# A nanobody against a helical face of a DUF4398 protein

A lone isoleucine stood among alanines and polar residues at this helical site on the DUF4398 domain-containing protein from an Anaerolineae bacterium. All structures here were modeled, and the effects on binding are estimates untested by experiment.

Target: MEKLSPMQAIRDAARTRRKARKALKEAEKSQGKGREERIAEAKQAVEIADRSYTNAQRGFDALGGRKTSK

Starting nanobody: QVQLVESGGGLVQAGASLRLSCAASGSSDAFSDGIDGWYRQAPGKQRELVAAISSTGSFTNYADSVKGRFTISRDRAKNMVYLQMNSLKPEDTAVYYCNFISISGGRISQSWGQGTQVTVSS

The predicted pose of the binder on its target:
């Protein structure tokens, strides 16, 4: 029922982005059949997470969000 | 492995609406920690992201060409993801694919549906 605040949405997107980047590193370390496919899938996930994080940040900034520093 | 099945495609006139559905099965963790999405591919073009939604619903992402017309949503209890498409245009004609990206335990797993055709005539 509770709706995430704009800051919570940004933190959630950032967490997803970190998880995707970690998974990419693991795929790059992996060996065996399917490695290139695993890397390609992880890169796609990182791309989506990066875009989503940027979009969440833009929404927050448009609402006058981060005022803790100039 | 998650299995995805799309439905709701069809032939419609410009200006009409359609609702695409994506049903997930095979794993109780479907749609946990991850990103659900809809992609589309028109003949001779690269597959493009249309809309994405986080597993918690906390953020969404839309292609510029569909903003204000399409809405992605999900029903976690039913393991469903939806794409509401309003004010359809001929350029929306494509095969639409449901996608789920699971990010768990330092691993990524992707699942794709086989696609559903959407055709918008003028």
């Amino acid at each position: 029922m509770e709706k995430l605040s704009p800051m919570q949405a940004i933190r959630d997107a950032a967490r997803t982005r970190r998880k995707a980047r970690k998974a990419l590193k693991e795929a790059e370390k992996s060996q065996g059949k399917g490695r290139e496919e695993r890397i390609a899938e992880a890169k796609q996930a990182v791309e989506i997470a990066d875009r989503s994080y940027t979009n969440a940040q833009r929404g927050f900034d448009a609402l006058g969000g981060r005022k803790t520093s100039k | 492995q998650v299995q995805l099945v799309e439905s709701g495609g069809g032939l419609v006139q410009a200006g009409a609406s359609l609702r695409l559905s994506c049903a997930a099965s095979g794993s109780s963790d479907a749609f946990s920690d991850g990103i659900d999405g809809w992609y589309r591919q028109a003949p001779g073009k690269q597959r493009e992201l249309v809309a994405a939604i986080s597993s918690t619903g906390s953020f969404t992402n839309y292609a510029d060409s569909v903003k204000g017309r399409f809405t992605i949503s999900r029903d976690r209890a039913k393991n469903m993801v939806y794409l509401q498409m309003n004010s359809l245009k001929p350029e929306d004609t494509a095969v639409y694919y449901c996608n789920f990206i699971s990010i768990s335990g330092g691993r990524i797993s992707q699942s794709w549906g086989q696609g559903t055709q959407v055709t918008v005539s003028s």

Numbering is sequential along each chain, with no antibody scheme. Each step changed the parent, the best nanobody so far.

## The helical face and its polar edges

Step 1 paired I35L in CDR1 with N61G in CDR2 and was predicted to be tolerated. Leucine, like isoleucine, rested against the target's Thr16, Ile48 and Ala49. Glycine gave up a hydrogen bond to target Asn55, while binder Asp33 gained a salt bridge to Arg15. The parent stayed.

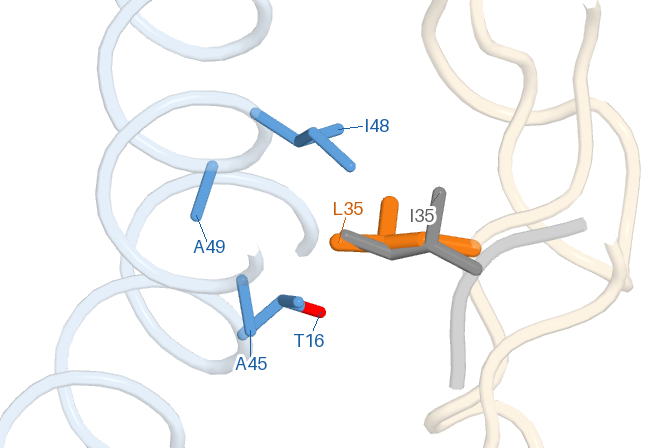
I35L beside target Thr16, Ile48 and Ala49, with the old side chain gray, the new one orange and target residues blue. These views use one predicted model apiece and draw its polar contacts as dashes; some don't hold up in repeat predictions, and the text doesn't count them.

Step 2, G106D and Q110E in CDR3, was inferior by the score. Gly106 had lain near target Glu26, and Gln110 had hydrogen-bonded to Gln44 and the Glu41 backbone. The variant could not be placed reliably, perhaps because both new carboxylates faced target glutamates.

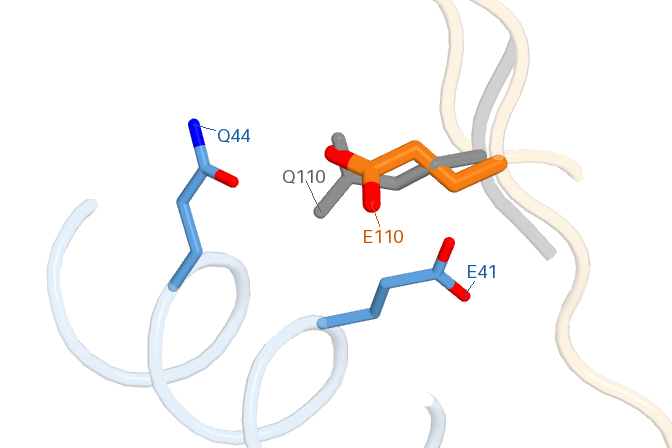
Q110E near target Glu41 and Gln44, with the variant laid onto the parent's pose.

In step 3, S58D and F59T in CDR2 left predicted binding about the same. Aspartate lost serine's hydrogen bond to target Asp12. Phenylalanine had covered the target's Asp12, Ala13, Thr16 and Ser52; threonine kept Ser52 and bonded to the Ala9 backbone, possibly offsetting the losses. Neither change was kept.

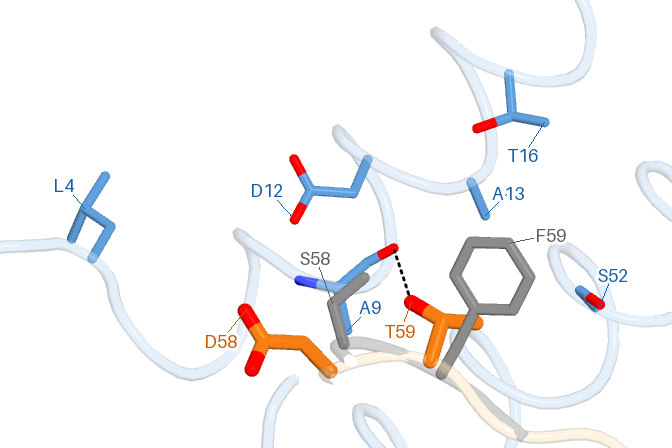
S58D and F59T near target Ala9, Asp12, Thr16 and Ser52.

Step 4, I108V in CDR3, was predicted to boost binding and became the parent. Valine retained the target's Glu41, Ala42 and Ala45 but no longer reached Ala20 or Ala23. Fewer contacts do not explain a gain, though a shorter side chain may have fitted this shallow surface more easily.

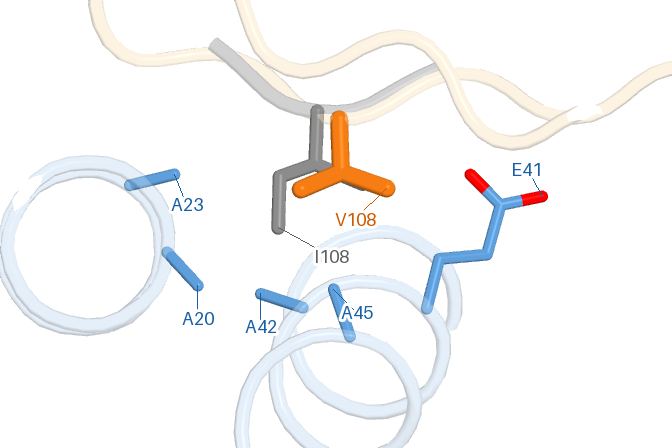
I108V among target Ala20, Ala23, Glu41, Ala42 and Ala45.

## CDR2 and the Gln44 edge

F59Y, step 5, was predicted to be advantageous and was carried forward. The CDR2 ring still lay over target Asp12, Ala13 and Ser52, and now hydrogen-bonded to Thr16. Binder Thr60 and Asn61 also gained contacts with Asn55. Tyrosine probably suited this partly polar patch by combining a broad ring with a hydroxyl.

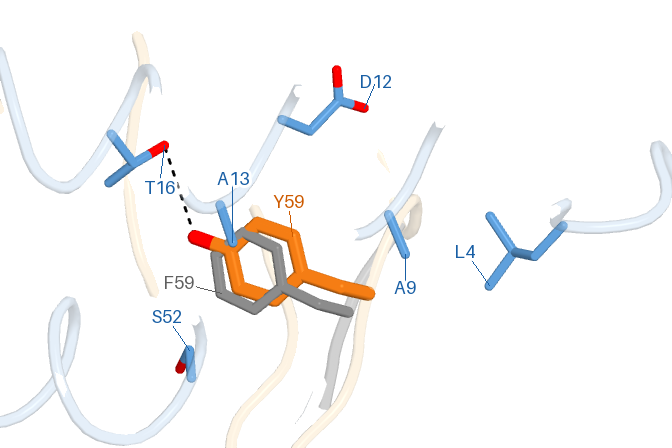
F59Y beside target Asp12, Ala13, Thr16 and Ser52.

Step 6 made Q110E alone, which was predicted to diminish binding sharply. Glutamine had bonded to target Gln44 and the Glu41 backbone; with glutamate, no dependable pose emerged. The shapes are nearly identical, so the likely causes were a lost hydrogen-bond donor and a negative charge beside Glu41.

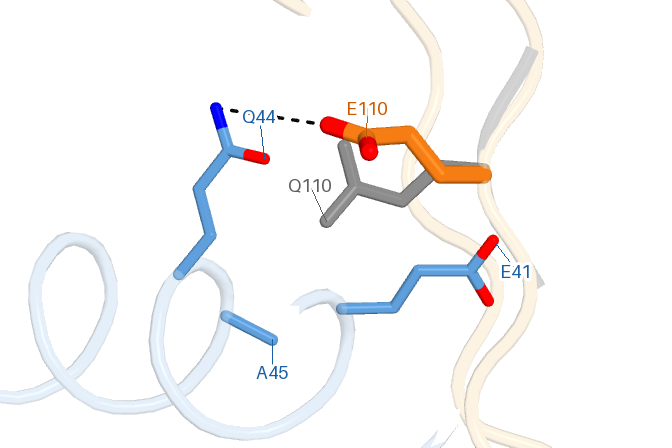
Q110E next to target Glu41, Gln44 and Ala45.

Y59T in step 7 was inferior by the score. Threonine only grazed the target's Ala13 and Ser52 region and lost the Thr16 bond, suggesting it was too small to replace tyrosine. Its tolerance in step 3 had come against phenylalanine, and with a second change.

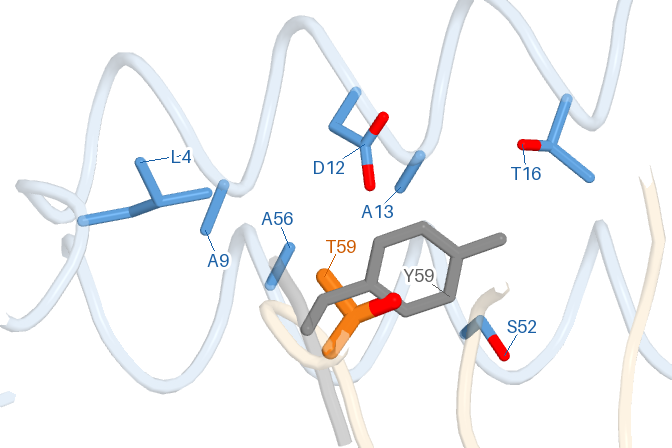
Y59T near target Ala9, Ala13, Thr16 and Ser52.

Step 8 combined G57P, T60L and N61Y in CDR2 and was predicted to be severely damaging. Gly57 had skimmed target Leu4, while Thr60 and Asn61 had engaged Asn55. The new complex was too uncertain to interpret. Proline may have strained the loop, or tyrosine crowded the helix.

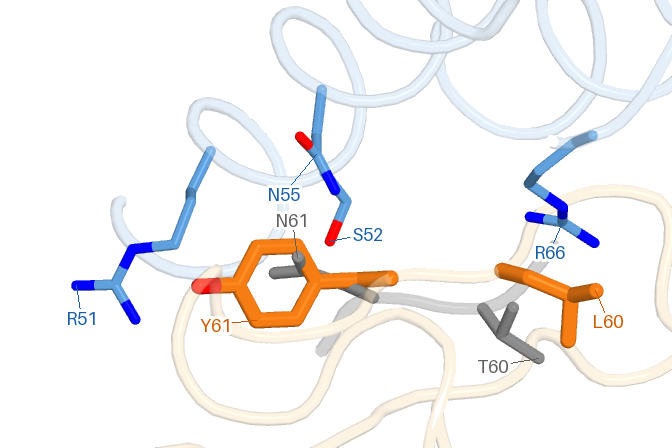
T60L and N61Y near target Arg51, Ser52 and Asn55.

## The loops around Thr16, Lys19 and Ala45

Step 9 joined Y59W in CDR2 to G105R, G106E and S109T in CDR3, and the set was superior by the score. Tryptophan lost the Thr16 bond but extended the ring's reach to target Ile48. Glu106 met target Glu26 despite their like charges, Arg105 found no stable partner, and Thr109 merely brushed Glu41, as serine had. The larger ring plausibly helped, but was not isolated. All four changes entered the parent.

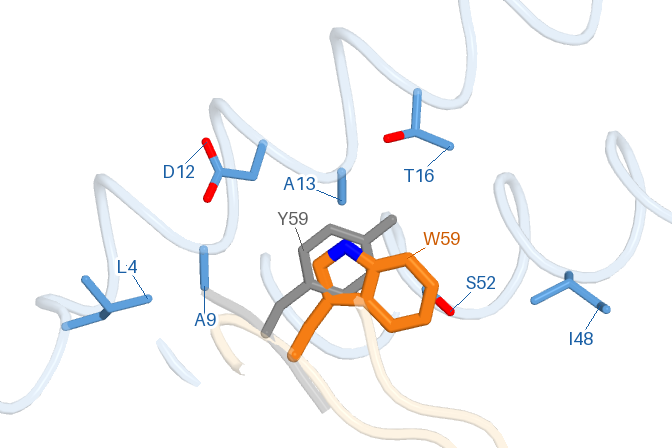
Y59W among target Asp12, Ala13, Ile48 and Ser52.

Predicted binding fell steeply in step 10, with F31I in CDR1, G57S in CDR2 and I103P in CDR3. Phe31's backbone had bonded to target Lys19, Gly57 had been near Leu4, and Ile103 had covered Lys19 and Ala20. No trustworthy pose remained. Proline may have removed packing and distorted CDR3, though the other changes could also have contributed.

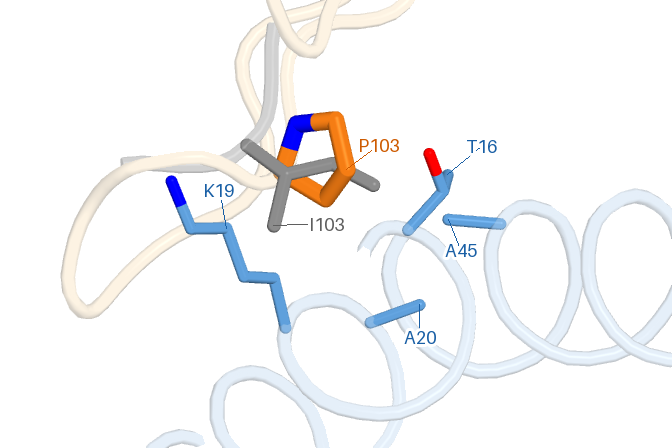
I103P beside target Lys19 and Ala20.

Step 11, D36M in CDR1 with I101L and S104A in CDR3, was predicted to boost binding and was kept. Ile101 had hardly reached target Ala45 and Ile48, whereas leucine settled against Gln44 and Ala45, perhaps because it branches farther from the backbone. Positions 36 and 104 made no lasting target contact before or after, but indirect effects remained possible.

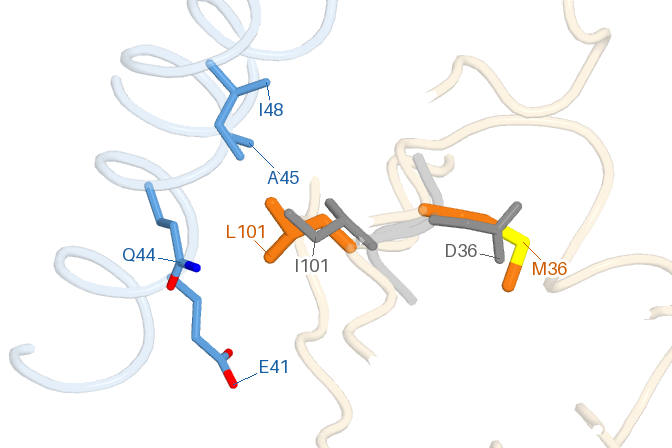
I101L and D36M, with target Gln44, Ala45 and Ile48.

Q110E returned in step 12 and was again predicted to be strongly damaging. Glutamine's bonds to target Glu41 and Gln44 gave way to an unresolved pose, so the apparent intolerance of this charge persisted in the newer parent.

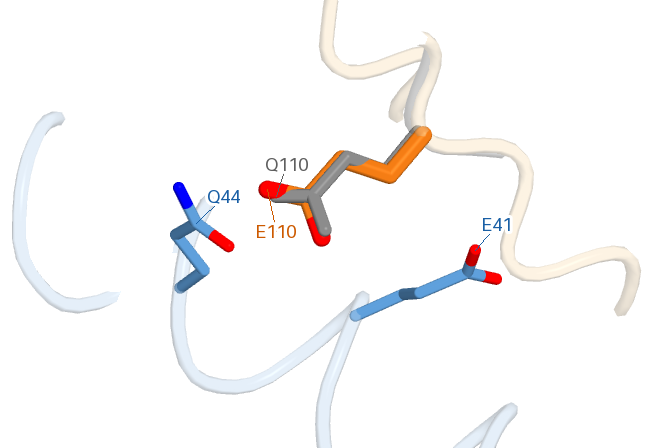
Q110E beside target Glu41 and Gln44, with the variant superimposed on the parent's pose.

## Around Ile48 and along the rim

Step 13 brought D33W and I35M in CDR1, A52M in CDR2 and Q110Y in CDR3, and was far inferior by the score. Tryptophan forfeited the salt bridges to target Arg15 and Lys19. Met35 lost target Ile48, which position 52 still only grazed. Tyr110 touched Glu41 without glutamine's hydrogen bonds, and framework Tyr39 lost its bond to Gln44. Bulk apparently could not replace these polar partnerships.

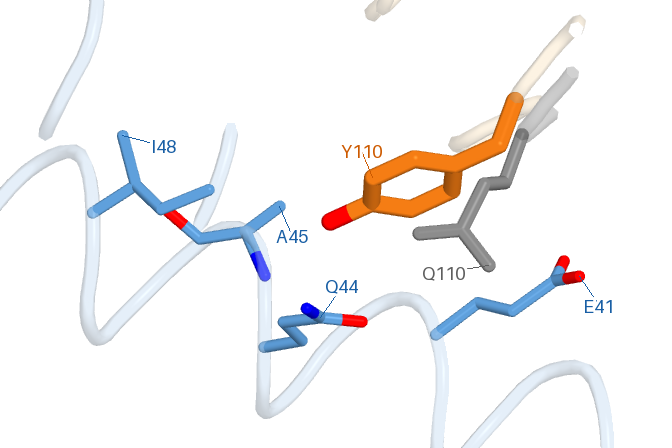
Q110Y near target Glu41, Gln44 and Ile48.

In step 14, I35N in CDR1 and L101F in CDR3 were predicted to diminish binding greatly. Polar asparagine lost target Ile48 and scarcely met Thr16. Phenylalanine shifted position 101's contacts from Gln44 and Ala45 to Ala45 and Ile48, and binder Asp33 lost its bridge to Arg15. Either change might have disturbed the hydrophobic center.

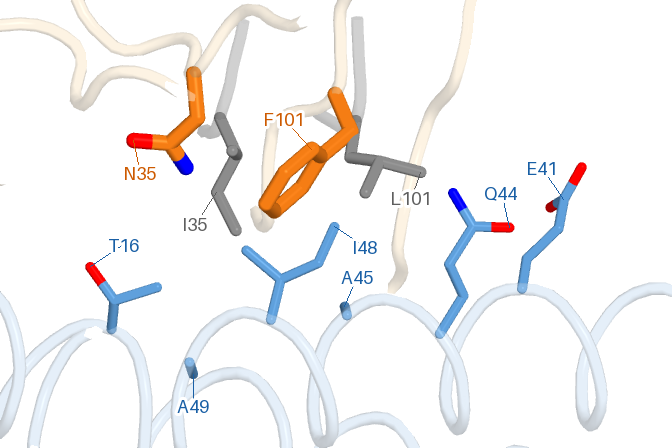
I35N and L101F among target Thr16, Gln44, Ala45 and Ile48.

R107T in CDR3, step 15, made little difference by the score and was not kept. Both side chains only skirted target Ala23, suggesting that little depended on this charge.

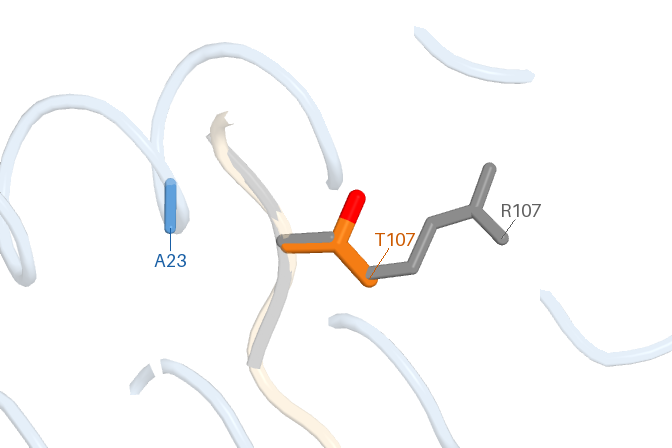
R107T beside target Ala23.

Step 16 paired I35L with L101F and was predicted to be very damaging. Leu35 preserved the target contacts at Thr16 and Ile48, and Phe101 added Ile48, but binder Tyr39 and Gln110 lost hydrogen bonds to Gln44 and Glu41, respectively. Since I35L had been tolerated in step 1, crowding by the ring was the likelier cause, although L101F was never tried alone.

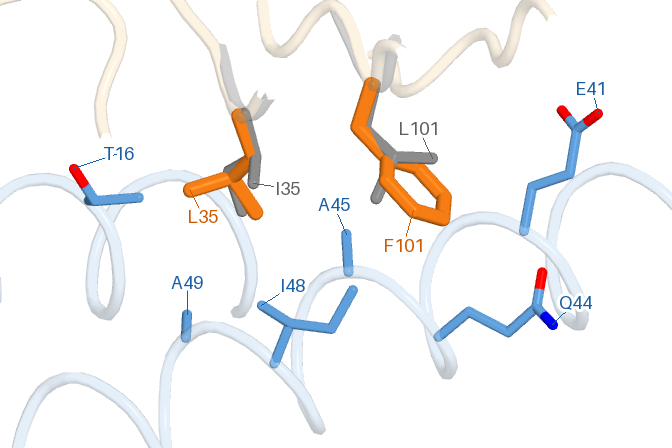
I35L and L101F near target Thr16, Gln44, Ala45 and Ile48.

Step 17, S32K in CDR1 and S54G in CDR2, was predicted to be advantageous and was kept. Neither position held a steady target contact before or after. However, binder Thr56 gained a hydrogen bond to Asp12 and Ser58 contacted Gln8, so CDR2 may have settled differently.

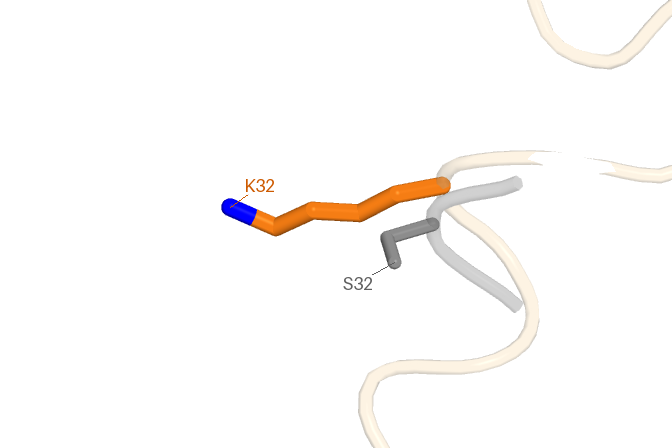
S32K, with no target residue close enough to be drawn.

## The whole interface

Step 17 gave the best design overall, far superior to the start by the score and with a confidently predicted interface. It carried S32K, D36M, S54G, F59W, I101L, S104A, G105R, G106E, I108V and S109T.

Final nanobody: QVQLVESGGGLVQAGASLRLSCAASGSSDAFKDGIMGWYRQAPGKQRELVAAIGSTGSWTNYADSVKGRFTISRDRAKNMVYLQMNSLKPEDTAVYYCNFLSIARERVTQSWGQGTQVTVSS

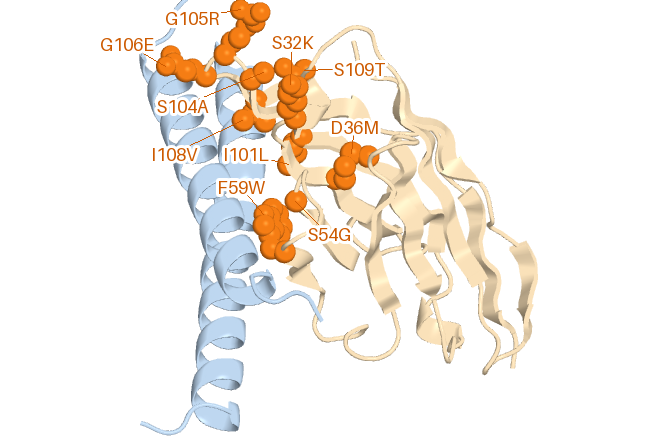
The final complex, with the target pale blue, the binder pale orange and side chains differing from the start as orange spheres.

The predictions favored moderately sized aliphatic side chains across the center: binder Ile35 on target Thr16 and Ile48, Leu101 on Gln44 and Ala45, Ile103 on Lys19 and Ala20, and Val108 on Ala42 and Ala45. Binder position 59 suited a large aromatic, tyrosine or tryptophan, over the target's Asp12, Ala13 and Ser52.

Around that center, the favored designs kept an acid at binder position 33 for target Arg15 and Lys19, small hydroxyl side chains at 56 and 58 for Asp12, Tyr39 for Gln44, and neutral Gln110 beside Glu41. The clearest thing to avoid was glutamate at 110. Phenylalanine at 101, proline at 57 or 103, and loss of Asp33 also accompanied poor predictions, though only in combination with other changes.